# Substitutions in a minibinder against a DUF2249 protein

The target is a DUF2249 domain-containing protein from Deinococci.

Target sequence: MGSRFLDNRGLEPPDPMIRTLEALEGMAPGEVLVIHNDRVPVYLLPQLADAGAEYQVEELPDGSARVRITKGA

Starting binder: MYLFLVSVKGNKLVLKSITRGRPPFELSEELPSAPKSPEEKIEAAERMIREFMYGWTGAELRAELKPGNRIYVEVRR

The two are predicted to dock like this:
């Protein structure tokens, strides 16, 4: 079971969201995507929950955030 | 330039990007209470857009409330 990494730092909205959703669309259930964003992607998280994905958010000391997303069934 | 359509249903906002030539997407948010006046609805829509589009500092927003609690918001840099 592989994982993917997507570095969204330095991108302006809405690009981080679009890139993340497109990557998730291409993933198999149980695959993991880790994103690194300039801040916690507060509008993305509800969409992940609605899609049945699991996620863990790590807010880093510099204010950036990593989100580990496990694609749902 | 972005064009957004924000629909208000009770305390829920649904933002859709309807910008021609760009990938569509949708966001939603539940507010602590339902905006009641036209001014409150517009303010809620604009706040949501400014929070989502945080990197667009100095952007001009032009909002228009239409029948059916729909708010069209144009965002220009």
């Amino acid at each position: 079971m592989g994982s993917r990494f997507l570095d969204n730092r330095g991108l302006e909205p809405p690009d981080p969201m679009i890139r993340t959703l497109e990557a998730l669309e291409g993933m198999a259930p149980g695959e993991v995507l880790v994103i690194h964003n300039d801040r916690v992607p507060v509008y993305l998280l509800p969409q992940l929950a609605d899609a049945g994905a699991e996620y863990q958010v790590e807010e880093l000391p510099d204010g950036s955030a990593r989100v580990r997303i496990t694609k749902g069934a | 330039m972005y064009l957004f359509l924000v629909s208000v249903k009770g305390n829920k906002l649904v933002l859709k990007s309807i910008t021609r030539g760009r990938p569509p997407f949708e966001l939603s948010e539940e507010l602590p209470s339902a905006p009641k006046s036209p001014e409150e609805k517009i303010e809620a829509a604009e706040r949501m857009i400014r929070e989502f589009m945080y990197g667009w500092t100095g952007a001009e927003l032009r909002a228009e409330l239409k029948p059916g609690n729909r708010i069209y918001v144009e965002v220009r840099r």

Every structure and binding outcome here is a computational prediction, with nothing measured.

1. Q: Is predicted binding worse or better with S28L? A: Much worse. Binder S28, on the third strand, only grazes target Y43, yet with leucine the model cannot place the binder reliably. So slight a contact does not explain the loss. The starting design remains the running best.

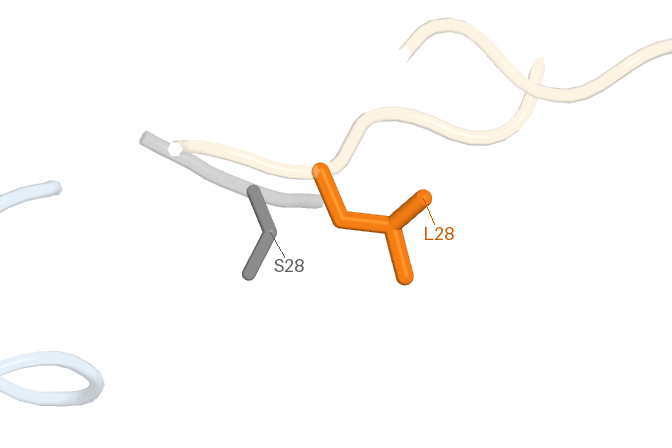
S28L, with no target residue near enough to draw; close-ups show old side chains in gray, new ones in orange and target residues in blue. These views use one predicted model apiece and draw its polar contacts as dashes; the text follows the consensus of the predictions, so the two can differ.

2. Q: Would S28L+E30V be expected to mature affinity? A: No, predicted affinity erodes sharply. Binder E30, on the same strand, has no lasting hold on the target, and again no dependable complex emerges. Replacing its charge with valine fails to rescue S28L.

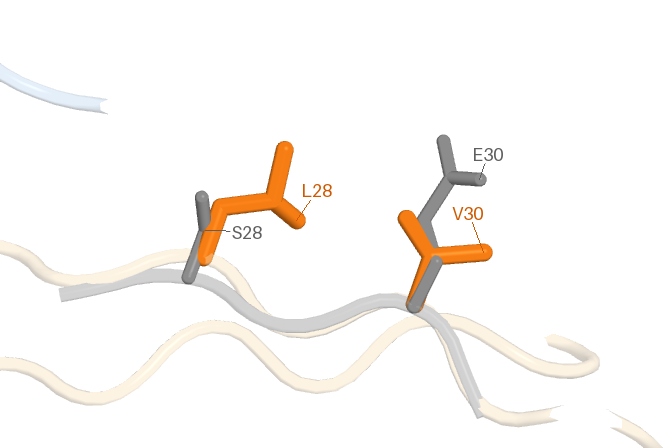
S28L+E30V, with no target residue within drawing range.

3. Q: Does E26Q+V75M sort as a stronger binder, a weaker binder or no change in the predictions? A: A much stronger binder. Position 26, on the third strand, keeps its backbone hydrogen bond to target Q47 while shedding a negative charge. Position 75, on the fifth strand, makes no consistent target contact as valine or methionine. The contacts do not explain the gain, and neither substitution can be credited alone. Both carry forward in the new running best.

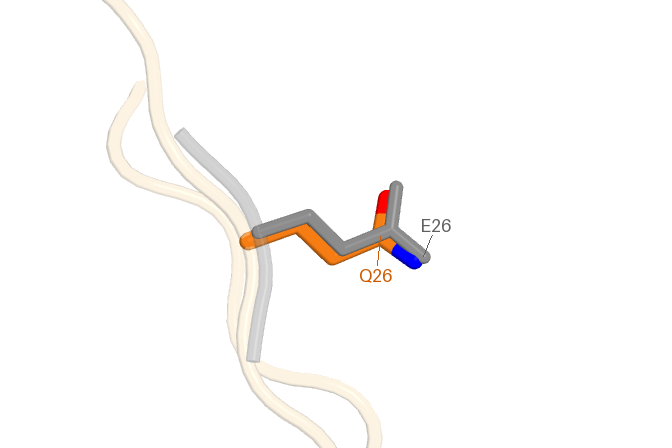
E26Q, with no target residue close enough to show.

4. Q: Is modelled binding worse or better with F52H? A: Far worse. F52, on the binder's helix, nestles against target P14, M17 and Y43, and histidine leaves the complex without a convincing arrangement. A smaller, more polar ring is probably a poor match for this greasy patch.

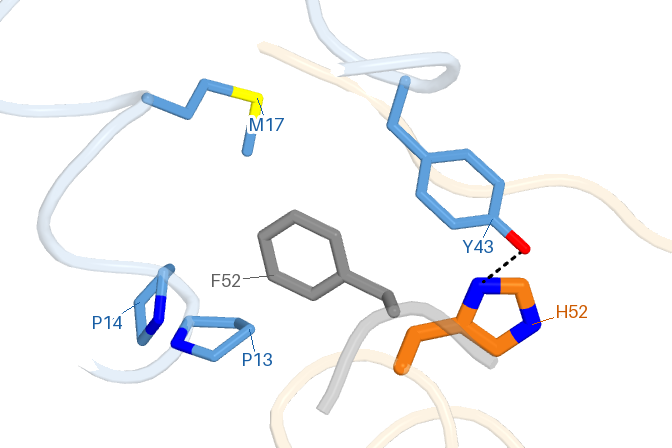
F52H beside target P13, P14, M17 and Y43.

5. Q: Would Y2I+R77K count as affinity-maturing in the model? A: No, predicted affinity falls steeply. Y2, on the binder's first strand, rests against target P14, a contact isoleucine gives up. At the binder's C-terminus, lysine preserves the salt bridge that R77 makes with target E12. Losing the ring against proline is a plausible cause, though the lysine may contribute too.

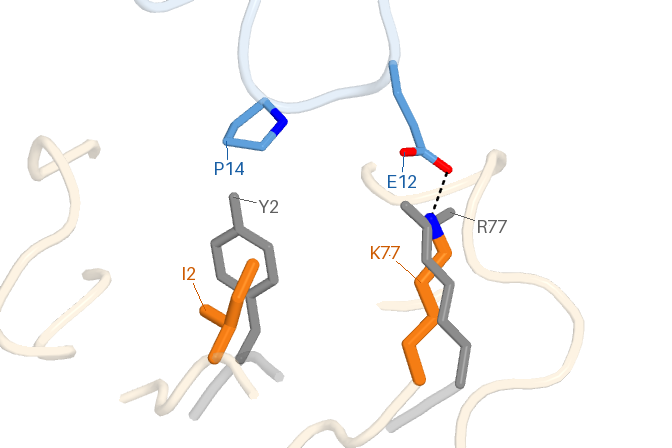
Y2I+R77K with target E12 and P14.

6. Q: Which predicted bin takes E29M: stronger, weaker or unchanged? A: Weaker, by a wide margin. Binder E29, on the third strand, lies against target Y43 and hydrogen-bonds to it. Methionine does neither, and the binder shifts. Its P23, F25 and Q26 lose their contacts with target I18, P14 and Q47, respectively. Binder Y2 finds target D15 and I18, and binder R22 forms a salt bridge with target E22, but these evidently do not compensate. The glutamate appears to hold the binder in register.

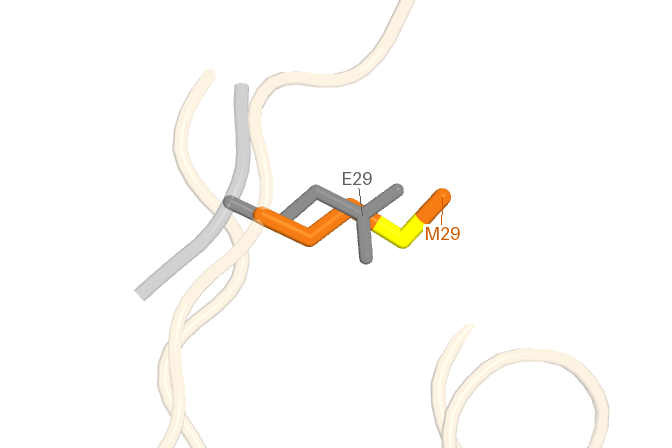
E29M, with the old binder overlaid on the new pose and no target residue near enough to draw.

7. Q: Is binding predicted to be worse or better with W56R? A: Much worse. In the running best, the binder's loop residue W56 just brushes target E12 and P13. Arginine makes a salt bridge with E12, which looks attractive, but exposed ion pairs often earn little because water competes for both charges. The tryptophan may matter more than its light contacts suggest.

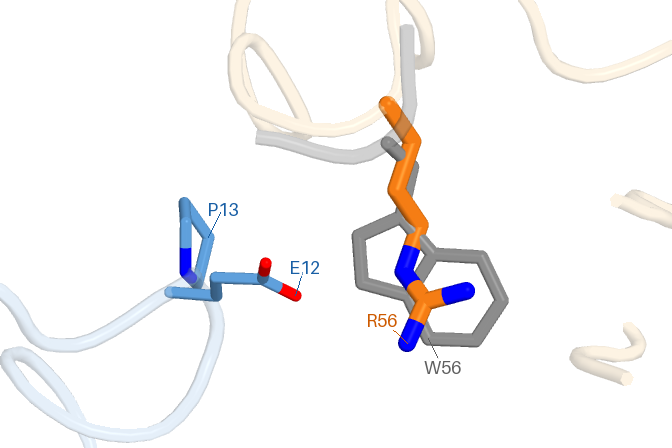
W56R near target E12 and P13.

8. Q: Should Y2K+Y54A mature affinity, going by the predictions? A: No, it erodes affinity badly. Binder K2 gives up target P14 and only skims E12 and P13. In the loop after the binder's helix, Y54 lies against target P13 and R39, whereas alanine retains just R39. Binder M53 also loses target P14, although W56 settles against target E12. Stripping rings from around the prolines likely hurts, but the blame cannot be divided.

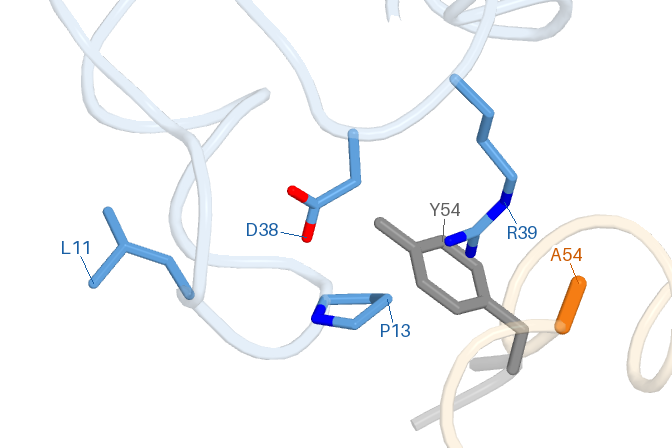
Y54A among target L11, P13, D38 and R39.

9. Q: Stronger binder, weaker binder or no change: what is predicted for Y54S? A: A far weaker binder, with no trustworthy docking arrangement. Serine keeps a hydroxyl but lacks the reach and flat surface that let tyrosine meet target P13 and R39. This time the loss traces to binder position 54 alone.

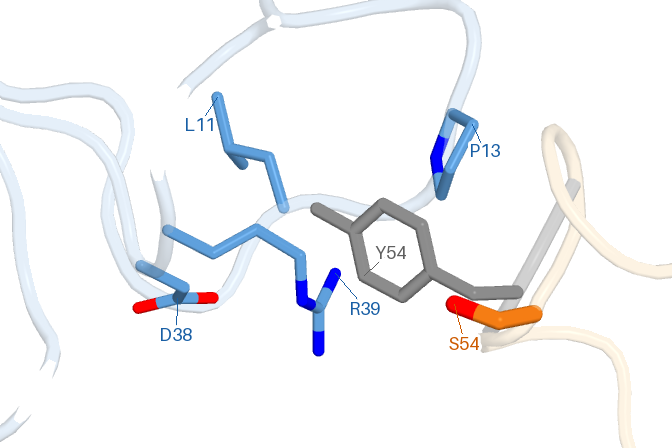
Y54S with target L11, P13, D38 and R39.

10. Q: Is computed binding worse or better with Y54F? A: Worse, though less dramatically than with serine. Phenylalanine still sits against target P13 and R39, suggesting that the ring does much of the work. Tyrosine's hydroxyl seems to add something, but the contacts do not reveal what.

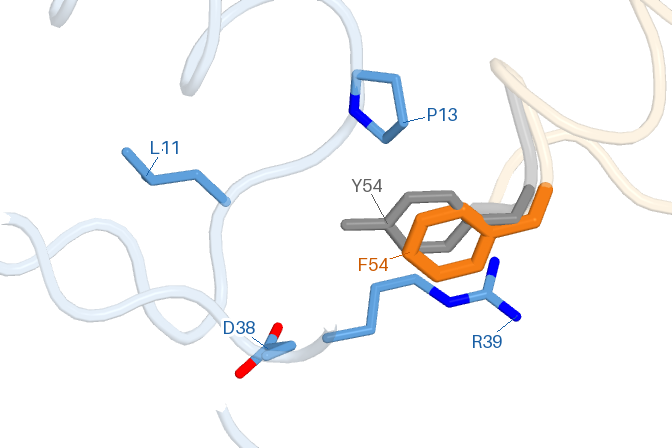
Y54F alongside target L11, P13, D38 and R39.

11. Q: Would P23D+L27I be a predicted affinity-maturing change? A: No, it erodes affinity. The binder's loop residue P23 leans on target I18, and aspartate abandons that contact. On the binder's third strand, L27 touches target M17 and Y43, while isoleucine keeps only Y43. A charge beside a nonpolar surface or a branch nearer the backbone could each be responsible.

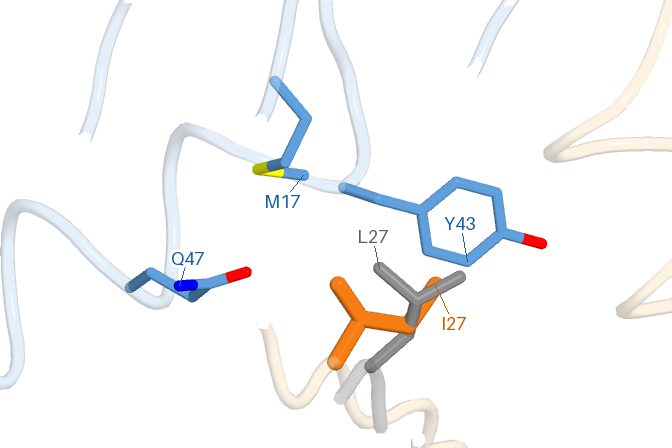
L27I facing target M17, Y43 and Q47.

12. Q: Where do the predictions sort Y54L: stronger, weaker or no change? A: Much weaker. Leucine holds on to target R39 but loses P13, and binder M53 slips off target P14. A new backbone hydrogen bond from binder F52 to target R39 does not make up the difference. Together with serine and phenylalanine, this suggests that position 54 needs an aromatic face, beyond simply being hydrophobic.

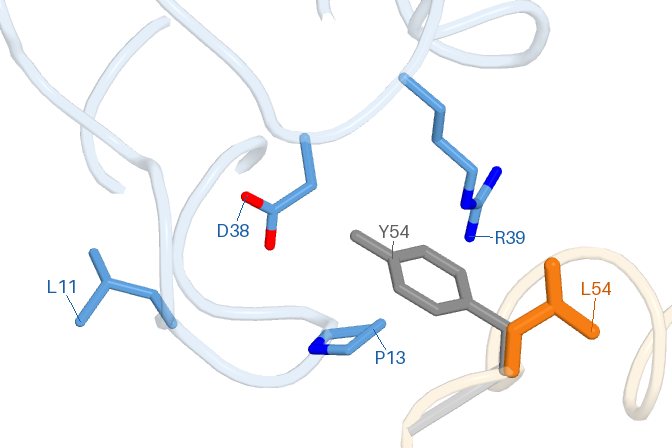
Y54L next to target L11, P13, D38 and R39.

13. Q: Is binding worse or better in the model with Y2F+L27Y? A: Far worse, and the binder finds no reliable placement. The pair removes a hydroxyl from the binder ring that meets target P14 and puts a bulky ring where leucine fits against target M17 and Y43. Crowding is possible, but this mutant alone cannot separate the two substitutions.

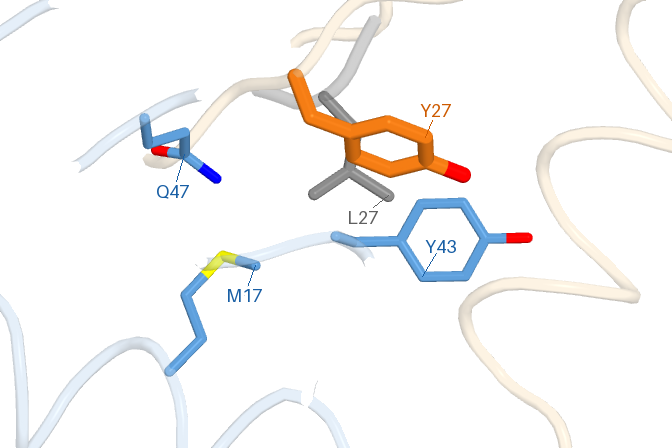
L27Y with target M17, Y43 and Q47.

14. Q: Is R77L expected to mature affinity? A: No, predicted affinity drops heavily. Leucine cannot reproduce the salt bridge from binder R77 to target E12, and the model no longer settles on a credible complex. That charge pair probably helps anchor the binder's tail.

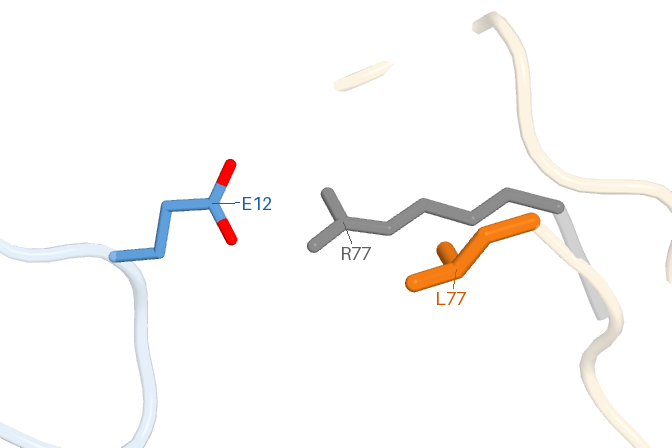
R77L overlaid on the earlier design's pose, with target E12.

15. Q: Does E29Q+R77P land in the stronger, weaker or unchanged bin of predicted binding? A: Weaker, and greatly so. Binder Q29 loses target Y43, and P77 loses target E12. The binder slides much as it does with E29M: P23, F25 and Q26 let go, while Y2 moves to target D15 and I18 and R22 touches target E22. The resemblance suggests that even glutamine cannot stand in for the carboxylate, although the proline confounds the test.

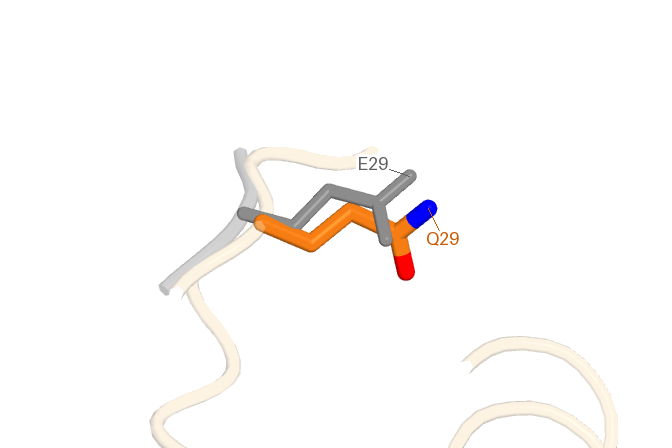
E29Q, with the old binder superimposed on the new pose and no target residue in drawing range.

16. Q: Is predicted binding worse or better with F25Y+E29D? A: Much worse, with no clear bound arrangement. The binder's loop residue F25 rests on target P14, so tyrosine brings a hydroxyl toward a nonpolar region. Aspartate keeps the charge of binder E29 but may be too short to reach target Y43. Either could account for the loss.

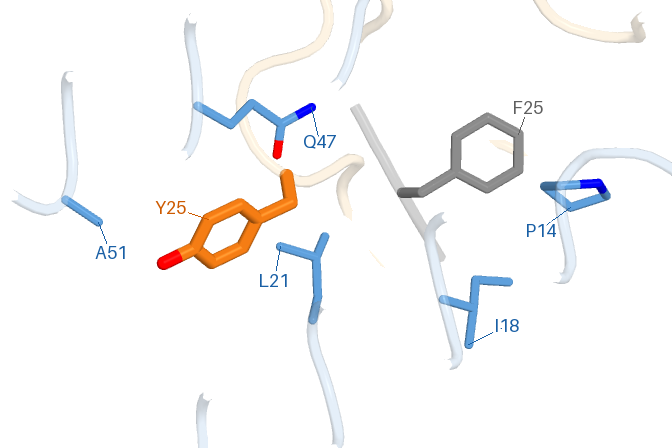
F25Y overlaid on the earlier design's pose, with target P14, I18, L21, Q47 and A51.

17. Q: Would Y2F be considered affinity-maturing in the predictions? A: Yes, it matures affinity and becomes the running best. Phenylalanine keeps the ring against target P14, so the hydroxyl appears dispensable. Binder L27 loses its contact with target M17, and no new contact explains the gain. In hindsight, L27Y is the likely culprit in mutant 13.

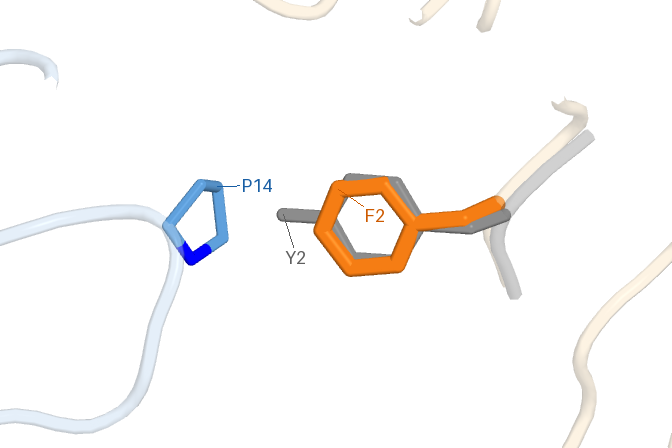
Y2F against target P14.

The best design overall is Y2F+E26Q+V75M, with a confidently modelled interface and far better predicted binding than the start.

Final binder: MFLFLVSVKGNKLVLKSITRGRPPFQLSEELPSAPKSPEEKIEAAERMIREFMYGWTGAELRAELKPGNRIYVEMRR

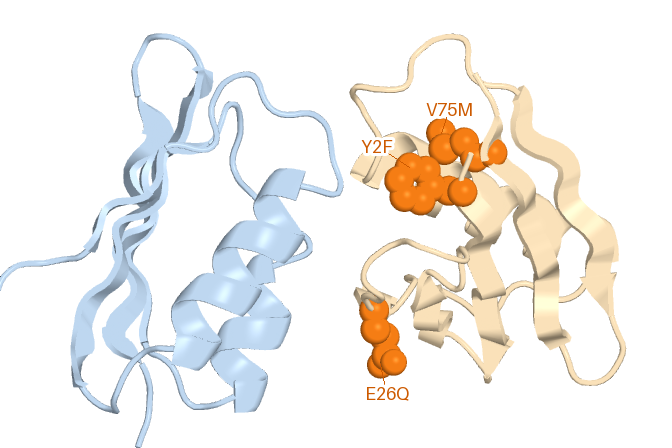
The final complex, with the target pale blue, the binder pale orange and side chains that differ from the start as orange spheres.

The predictions favor a binder that covers target P13 and P14 with rings: phenylalanine at binder positions 2, 25 and 52, tyrosine at 54, and tryptophan at 56, which hydrogen-bonds to the P13 backbone in the final model. Binder M53 adds to this cover, Y54 also meets target R39, and P23 and F25 shield target I18.

Around target Y43, they favor nonpolar L27, M48 and F52 on the binder, with hydrogen bonds from E29 and E51. Every mutant replacing E29 fares much worse. Target E12 appears to want a positive partner at binder position 77, with arginine the supported choice. Target Q47 bonds to the backbone of binder Q26, which is favored as a pair with M75.

The predictions argue against non-aromatic side chains at binder position 54, histidine at 52, arginine at 56, leucine at 28 or 77, and probably a bulky ring at 27. A new salt bridge or hydrogen bond is no reason to expect tighter binding when it comes at the cost of these residues.